The binder covered a largely hydrophobic stretch of β-strands on a Bacillus 8-oxo-dGTP diphosphatase, along with the start of an adjoining helix and a segment near the C-terminus.

Target sequence: MTIPSYKLSVAICVLNKKGEILLVKNKIRGWEFPGGYVDYGETIGEAAVREVKEETGTDIRLTRFLGFEQNIEKQTLISIFEGVHLRGELKKSNETLDVGYFSETLAQQKITRPVYKERIRRCLNPAMIPFSIYYINN

The starting binder had 64 residues and three helices: MKSEQEILDELRARVRASNAYIEEHPEKGEEVIDRLIAYIARVIYTNFGAEGFLDFLMEFFRPP

A model of the two together, with the target as the first chain:
Amino acid sequence: MTIPSYKLSVAICVLNKKGEILLVKNKIRGWEFPGGYVDYGETIGEAAVREVKEETGTDIRLTRFLGFEQNIEKQTLISIFEGVHLRGELKKSNETLDVGYFSETLAQQKITRPVYKERIRRCLNPAMIPFSIYYINN
Amino acid sequence: MKSEQEILDELRARVRASNAYIEEHPEKGEEVIDRLIAYIARVIYTNFGAEGFLDFLMEFFRPP
Repeated sequence: MTIPSYKLSVAICVLNKKGEILLVKNKIRGWEFPGGYVDYGETIGEAAVREVKEETGTDIRLTRFLGFEQNIEKQTLISIFEGVHLRGELKKSNETLDVGYFSETLAQQKITRPVYKERIRRCLNPAMIPFSIYYINN
Repeated sequence: MKSEQEILDELRARVRASNAYIEEHPEKGEEVIDRLIAYIARVIYTNFGAEGFLDFLMEFFRPP
């Protein structure tokens, strides 16, 4: 009998001073929060800051833990955080098509996946925090 | 023995307190968040057993 394994990842709702949301455009998934897997040798918080820096050129500070998401099909537990822009000019990585700050309304228009649209709504609603939700796939 | 609802209420309260603390101490965000995640994992382990949730978390942190 083997112990089942899950991947651990992070996704970050990064806000600037205007309250705009940082998104990156993935080739396959479209517009989404910056994020990725937690690597060996780092904490979850370190992974969150590292992923935002790598994907967007932005240094951030984490300001809240927002909740967990479980993607059953991908066997992934996703820790969702809020962060705020500290410094750095936006710079997409080689792995992303685009990066930008958008109002909530424009972010909802750009995001195509329903799971990601609901994620924004939850992250911006104090009454829903903290959340713990699951979905079969995205 | 605490009920599942009591455990959930305690976890929610701790999350809200930790987030409020970060608001007052912005430079400590990552430190507080890392401790909060560890606390959540410990609470779940203590009340629901280790094999499901804790083994899941430990598998991701196991050295290669």

All structures and effects on binding described here were computed, and none was measured. Each design was made from, and compared with, the best so far, termed the baseline.

## Design 1: L36A and I37Q

L36A and I37Q altered the binder's second helix, where both original residues rested on target F65 and I37 also reached F68. The predicted call was much worse. No reliable pose emerged, possibly because a shorter side chain and a polar one covered these aromatic rings poorly.

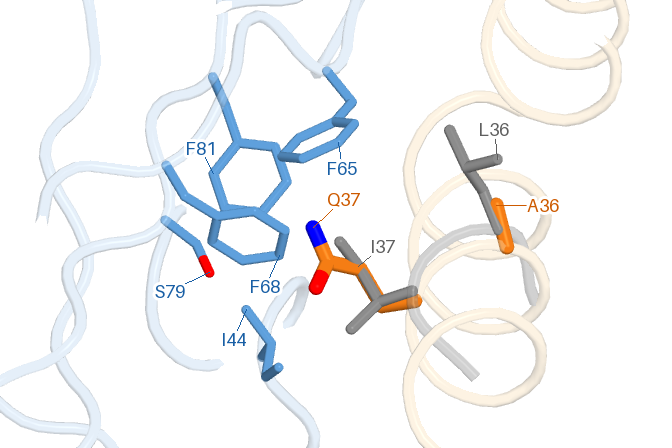
L36A and I37Q near target F65 and F68, with old side chains in gray, new ones in orange and target residues in blue. Throughout, dashed lines are the polar contacts of just the one model drawn; only those that persist from model to model count as bonds in the text.

## Design 2: I33K and F60L

I33K replaced a residue lying against target L62, R64 and F81, and F60L one without a persistent contact. Swapped into the baseline, the pair severely impaired predicted binding. The binder could not be placed with confidence. Burying lysine's charge in a mostly nonpolar site was a plausible cause, although F60L was not tested separately.

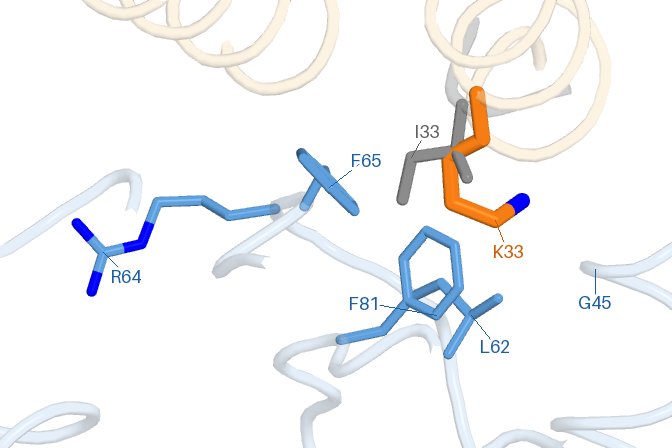
I33K beside target L62, R64 and F81.

## Design 3: P63H and P64D

P63H and P64D replaced the binder's terminal prolines, neither of which held a steady contact. With both applied, predicted binding went up, and this became the baseline. H63 found no regular partner and D64 only grazed target M128, so the contacts did not explain the gain.

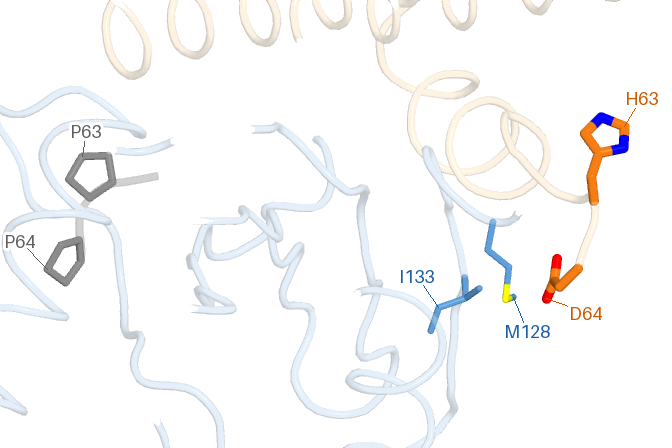
P63H and P64D in superimposed binders, near target M128 and I133.

## Design 4: I22V and F61Y

I22V shortened a side chain touching target T63, while F61Y added a hydroxyl to a ring nestled against target P130, F131 and S132. Set against the baseline, the variant was far inferior in predicted binding. Its pose was uncertain, leaving either lost packing or a poorly accommodated hydroxyl as a possible cause.

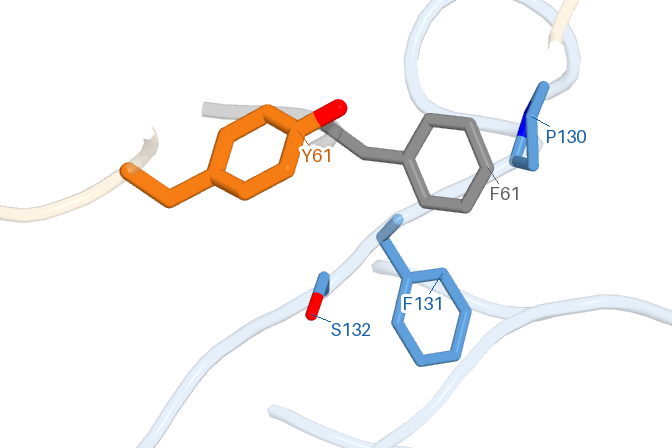
F61Y in an overlay with target P130, F131 and S132.

## Design 5: E30V and Y45I

E30V removed a glutamate that touched target V49 and L62 and hydrogen-bonded to the L62 backbone. Y45I changed a residue with no stable contact. The computed verdict was better, and both were kept. V30 sat against target G45 and L62, while binder I33, I37 and M58 gained target F65, F81 and I133, respectively, and I37 lost F68. A compact nonpolar residue may have let the helix settle more favorably, though Y45I could have contributed.

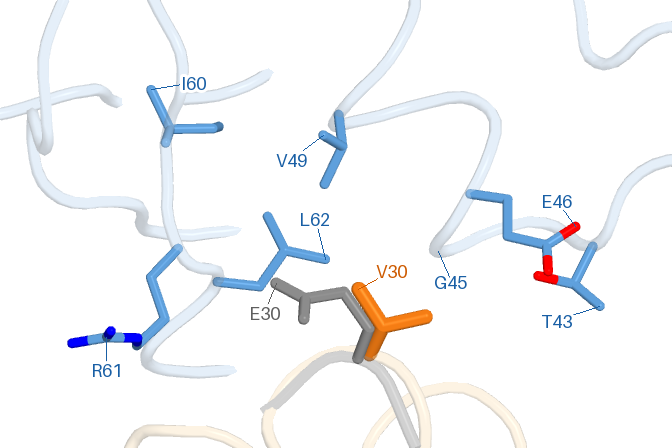
E30V among target G45, V49 and L62.

## Design 6: S18A and I33F

S18A affected a residue without lasting contacts, and I33F one that now met target L62, R64, F65 and F81. Introduced together, they boosted predicted binding and formed the next baseline. F33 kept those partners and added target T63, while binder V30 reached target E46 and I37 regained F68. The broad ring probably filled the site more fully. Alanine, still making no contact, may have stabilized its helix.

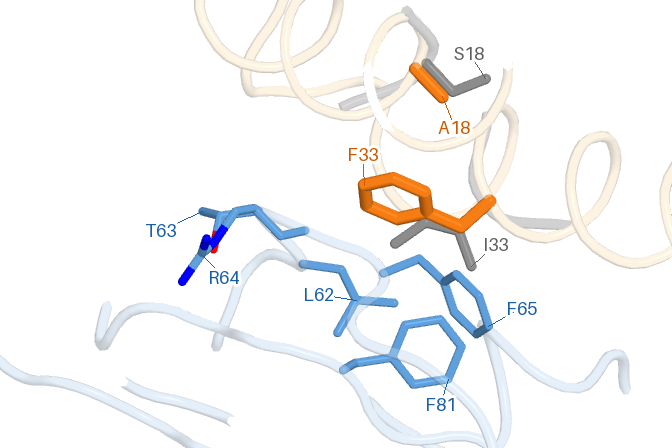
I33F and S18A, with target L62, T63, R64, F65 and F81.

## Design 7: N19E and L57T

N19E replaced an asparagine that lay on target R64 and hydrogen-bonded to the F65 backbone. L57T replaced a leucine that touched target F68 and L77 and bonded through its backbone to S132. When both were applied, predicted binding fell sharply. E19 stayed beside R64 without the hydrogen bond, T57 only brushed target Q70 and S132, and other contacts shifted. Glutamate lacks asparagine's side-chain donor and threonine offers less nonpolar surface, so either could have been responsible.

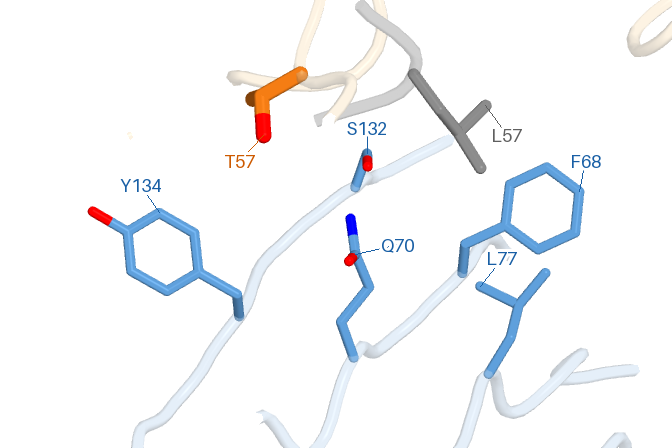
L57T near target F68, Q70, L77 and S132.

## Design 8: F33Y and I37M

F33Y added a hydroxyl to the ring spanning target L62 to F65 and F81. I37M replaced a residue touching target I44, F65, F68 and F81. Beside the baseline, this variant's modelled binding was greatly inferior. Y33 retained its neighbors and even hydrogen-bonded to the backbone of target T63 and R64, while M37 lost F81. The new bonds may not have repaid the cost of stripping water from the hydroxyl, or flexible methionine may have packed less firmly.

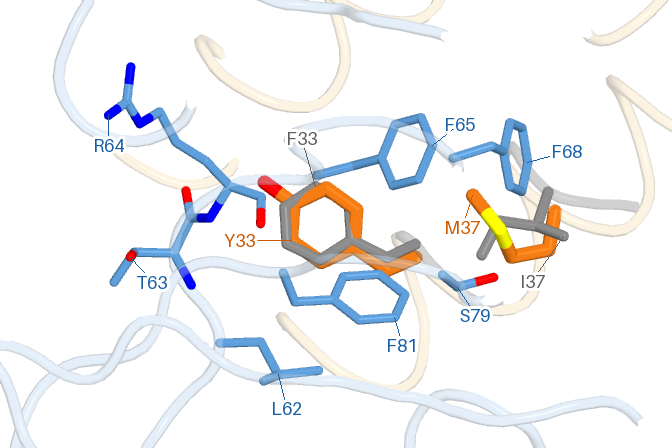
F33Y and I37M with target T63, R64, F65, F68 and F81.

## Design 9: P26E and M58Y

P26E altered a loop residue that touched target R61 and bonded to it through the backbone. M58Y replaced a side chain stretched across target Q70, S132, I133 and Y134. The prediction came out worse. E26 added a salt bridge to R61, but Y58 kept only Y134, and binder L54 lost target L77. An exposed charge pair probably could not offset the loss of methionine's adaptable packing.

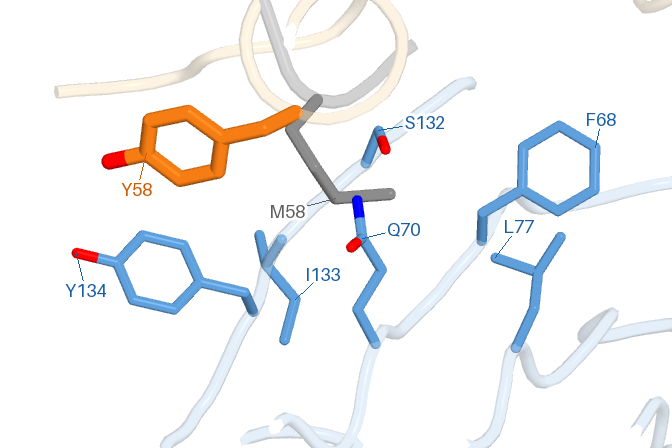
M58Y beside target Q70, S132, I133 and Y134.

## Design 10: F61L and R62K

F61L replaced the ring contacting target F68, P130, F131 and S132, and R62K a residue that only skimmed S132. Placed in the baseline, they greatly weakened predicted binding. L61 retained S132 alone and binder M58 lost that partner, while K62 behaved much like arginine. Leucine seemed too small to bridge this site.

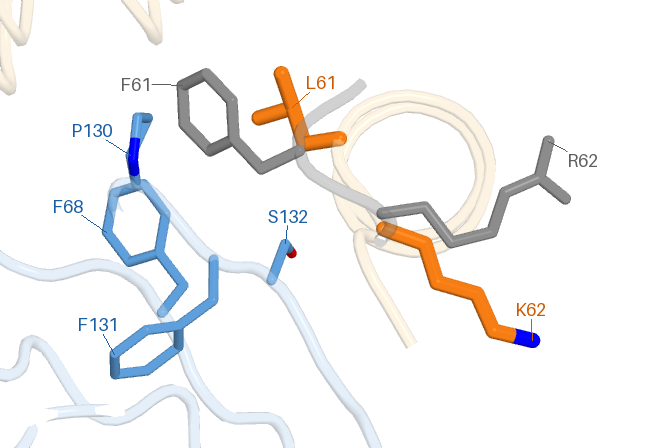
F61L and R62K near target F68, P130, F131 and S132.

## Design 11: N19I, I22L, F33Y and F61Y

N19I and I22L changed the residues facing target R64 and F65, and T63, respectively. F33Y and F61Y added hydroxyls to the rings near target F81 and F131. With all four applied, expected binding dropped steeply. No dependable pose was obtained. Isoleucine could not supply asparagine's hydrogen bond, and each tyrosine had appeared in an earlier unfavorable design, but no single cause could be identified.

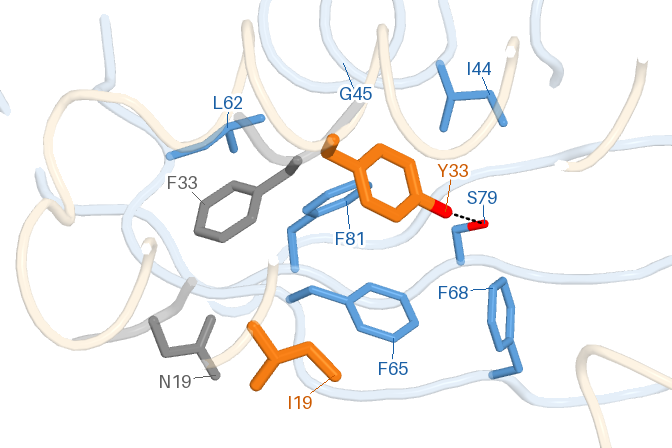
F33Y and N19I, with target L62, F65 and F81.

## Design 12: F33I and H63P

F33I and H63P restored two starting residues. F33 covered target L62 to F65 and F81, while H63 by now touched target M128 and F131 and hydrogen-bonded to the backbone of M128 and P130. Compared with the baseline, predicted binding was inferior. I33 lost T63, and P63 met target M128 and I133 without hydrogen bonds. Binder V30, I37 and M58 also shed contacts, suggesting that both reversions loosened the fit.

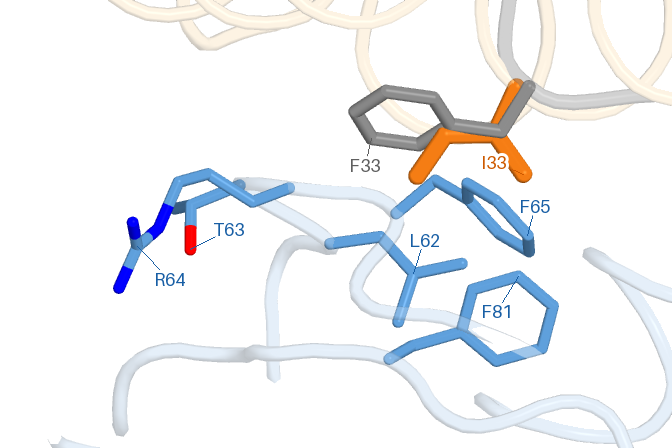
F33I against target L62, T63, R64, F65 and F81.

## Design 13: F33I and L54I

The same F33I replacement was paired with L54I, at a leucine touching target Y6 and L77. The computed call was worse. I33 lost target T63 and F65, binder I37 lost F65 and F68, and I54 exchanged Y6 for Q70. A decline in both designs containing F33I suggested that the ring also supported its neighbors' packing.

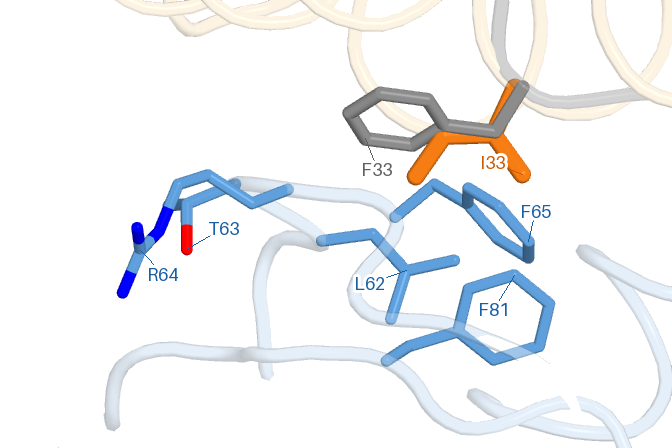
F33I with target L62, T63, F65 and F81.

## Design 14: I40V and F53A

I40V and F53A trimmed residues that rested on target F68 and grazed target L77, respectively. Swapped in, they strongly impaired modelled binding. Neither new residue held a contact, and binder I37 and M58 lost partners too. Since the original contacts were modest, the removed bulk may have supported the binder's own helical bundle.

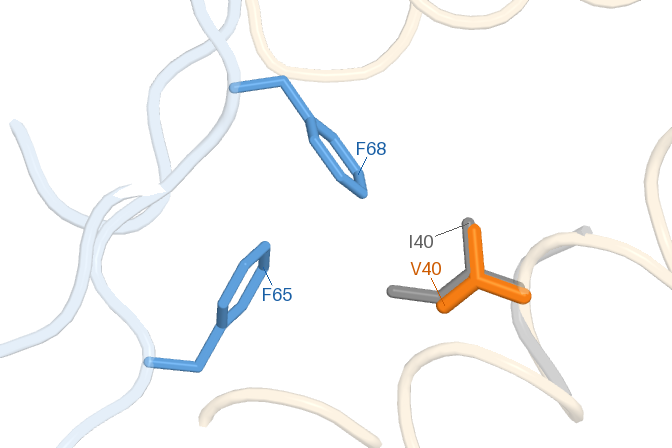
I40V near target F65 and F68.

## Design 15: R12W, I37L, A50P and F56V

R12W changed a residue on target P130, and I37L one touching target I44, F65, F68 and F81. A50P and F56V involved positions without steady contacts. When all were applied, predicted binding rose, giving a new baseline. W12 lay on P130, L37 kept all but F81, and P50 and V56 remained unengaged. Binder M58 gained F68, while L57 lost its bond to target S132. Tryptophan packs well against proline, but the gain belonged to the group. Losing F81 was evidently tolerable, so that loss alone was unlikely to explain design 8.

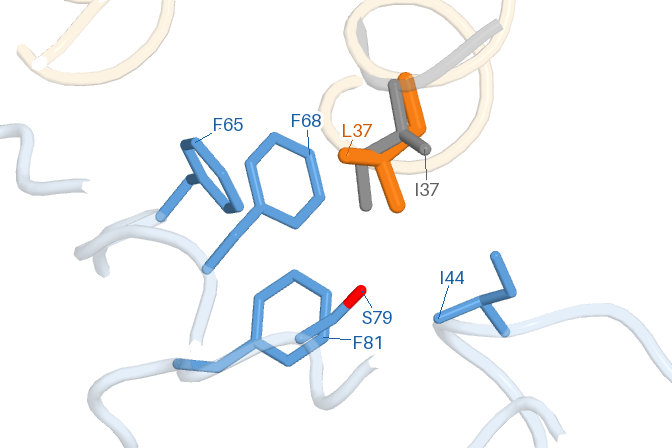
I37L among target I44, F65, F68 and F81.

## Design 16: N19D and D34T

N19D replaced the amide bonded to the backbone of target F65. D34T replaced a carboxylate bonded to target T43 and the G45 backbone. Measured against the baseline in computation only, binding was far inferior. No convincing pose was found. Aspartate cannot donate as asparagine does, and threonine lacks the negative charge suited to the start of a target helix, so both polar anchors may have been disrupted.

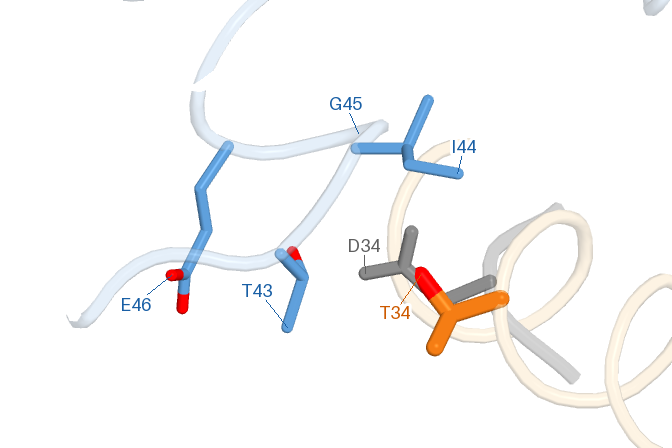
D34T in an overlay with target T43, I44, G45 and E46.

## Design 17: E27Y and G29M

E27Y and G29M enlarged residues that lightly touched target R61 and L62, respectively. The predicted verdict was much worse. The complex had no well-defined pose, and such faint contacts offered little explanation. Replacing glycine may have crowded the turn into the binder's second helix.

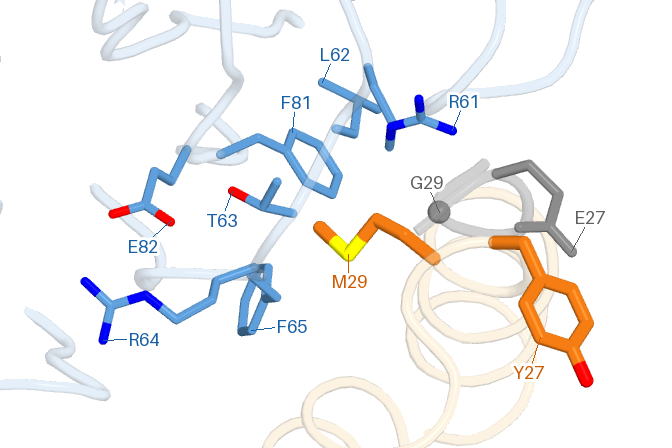
E27Y and G29M near target R61, L62 and T63.

## Design 18: D34G and L57I

D34G removed the side chain bonded to target T43 and G45, and L57I reshaped the one on target F68 and L77. Brought into the baseline, they badly impaired predicted binding. The binder's placement was again unreliable. Glycine offered no side-chain bonds, and isoleucine, like threonine earlier, branched close to the helix backbone. Either might have disturbed the fit.

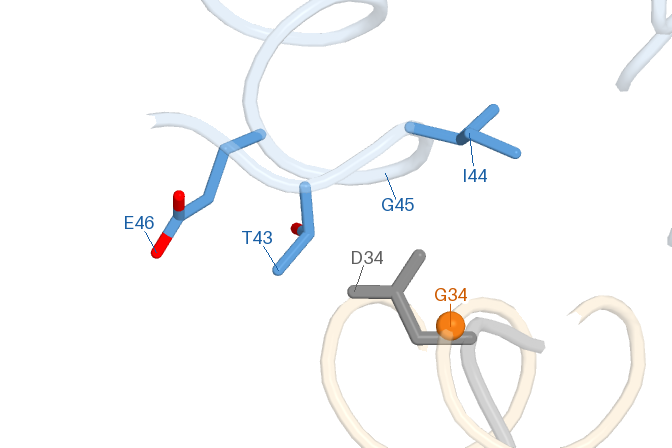
D34G beside target T43, I44, G45 and E46.

## Design 19: L8R and L54I

L8R changed a residue with no regular contact, and L54I again replaced the leucine on target Y6 and L77. With both applied, predicted binding went up, and they were retained. R8 remained unengaged, and I54 met target Q70 and L77. The backbones of binder M58 and R62 gained hydrogen bonds to target S132, while I40 and M58 lost F68. The third helix may have seated better, though neither replacement was isolated. This result also pointed to F33I as the likelier liability in design 13.

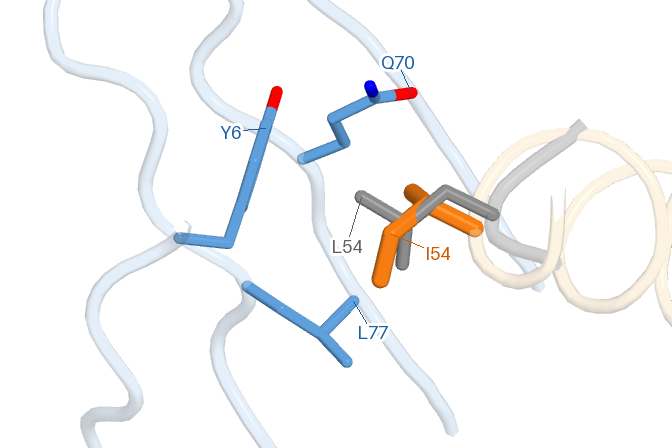
L54I near target Y6, Q70 and L77.

## What the target favored

Design 19 was the best overall, with a confidently modelled interface and far better predicted binding than the start. It carried L8R, R12W, S18A, E30V, I33F, I37L, Y45I, A50P, L54I, F56V, P63H and P64D.

Final sequence: MKSEQEIRDELWARVRAANAYIEEHPEKGVEVFDRLLAYIARVIITNFGPEGFIDVLMEFFRHD

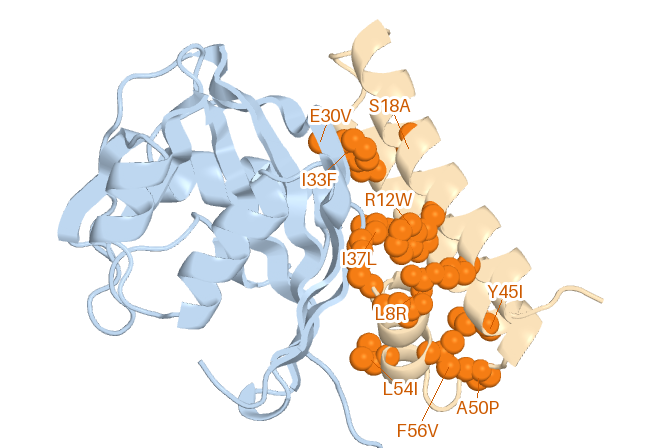
The final complex, with the target in pale blue, the binder in pale orange and side chains differing from the start as orange spheres.

The predictions favored nonpolar cover over the target's strands. Binder F33 spanned target L62 to F65 and F81, with compact V30 beside it and aliphatic V15, L36 and L37 on target F65. Binder I54 and L57 covered target L77, while flexible M58 and aromatic F61 fitted the segment around target S132, and W12 lay on target P130.

The favored polar contacts mostly engaged the target's backbone: an amide at binder position 19 for target F65, an aspartate at 34 for T43 and G45, and a histidine at 63 for M128 and P130. Main-chain bonds to target S132 completed the interface.

Because replacements always came in groups, the cautions were inferences. The predictions argued against lysine or tyrosine at binder position 33, glutamine at 37, tyrosine at 58, tyrosine or leucine at 61, and β-branched residues at 57. They also disfavored replacing N19 or D34, shrinking I40 and F53, and adding bulk at 27 and 29. Extra hydrogen bonds or a salt bridge did not by themselves ensure better predicted binding.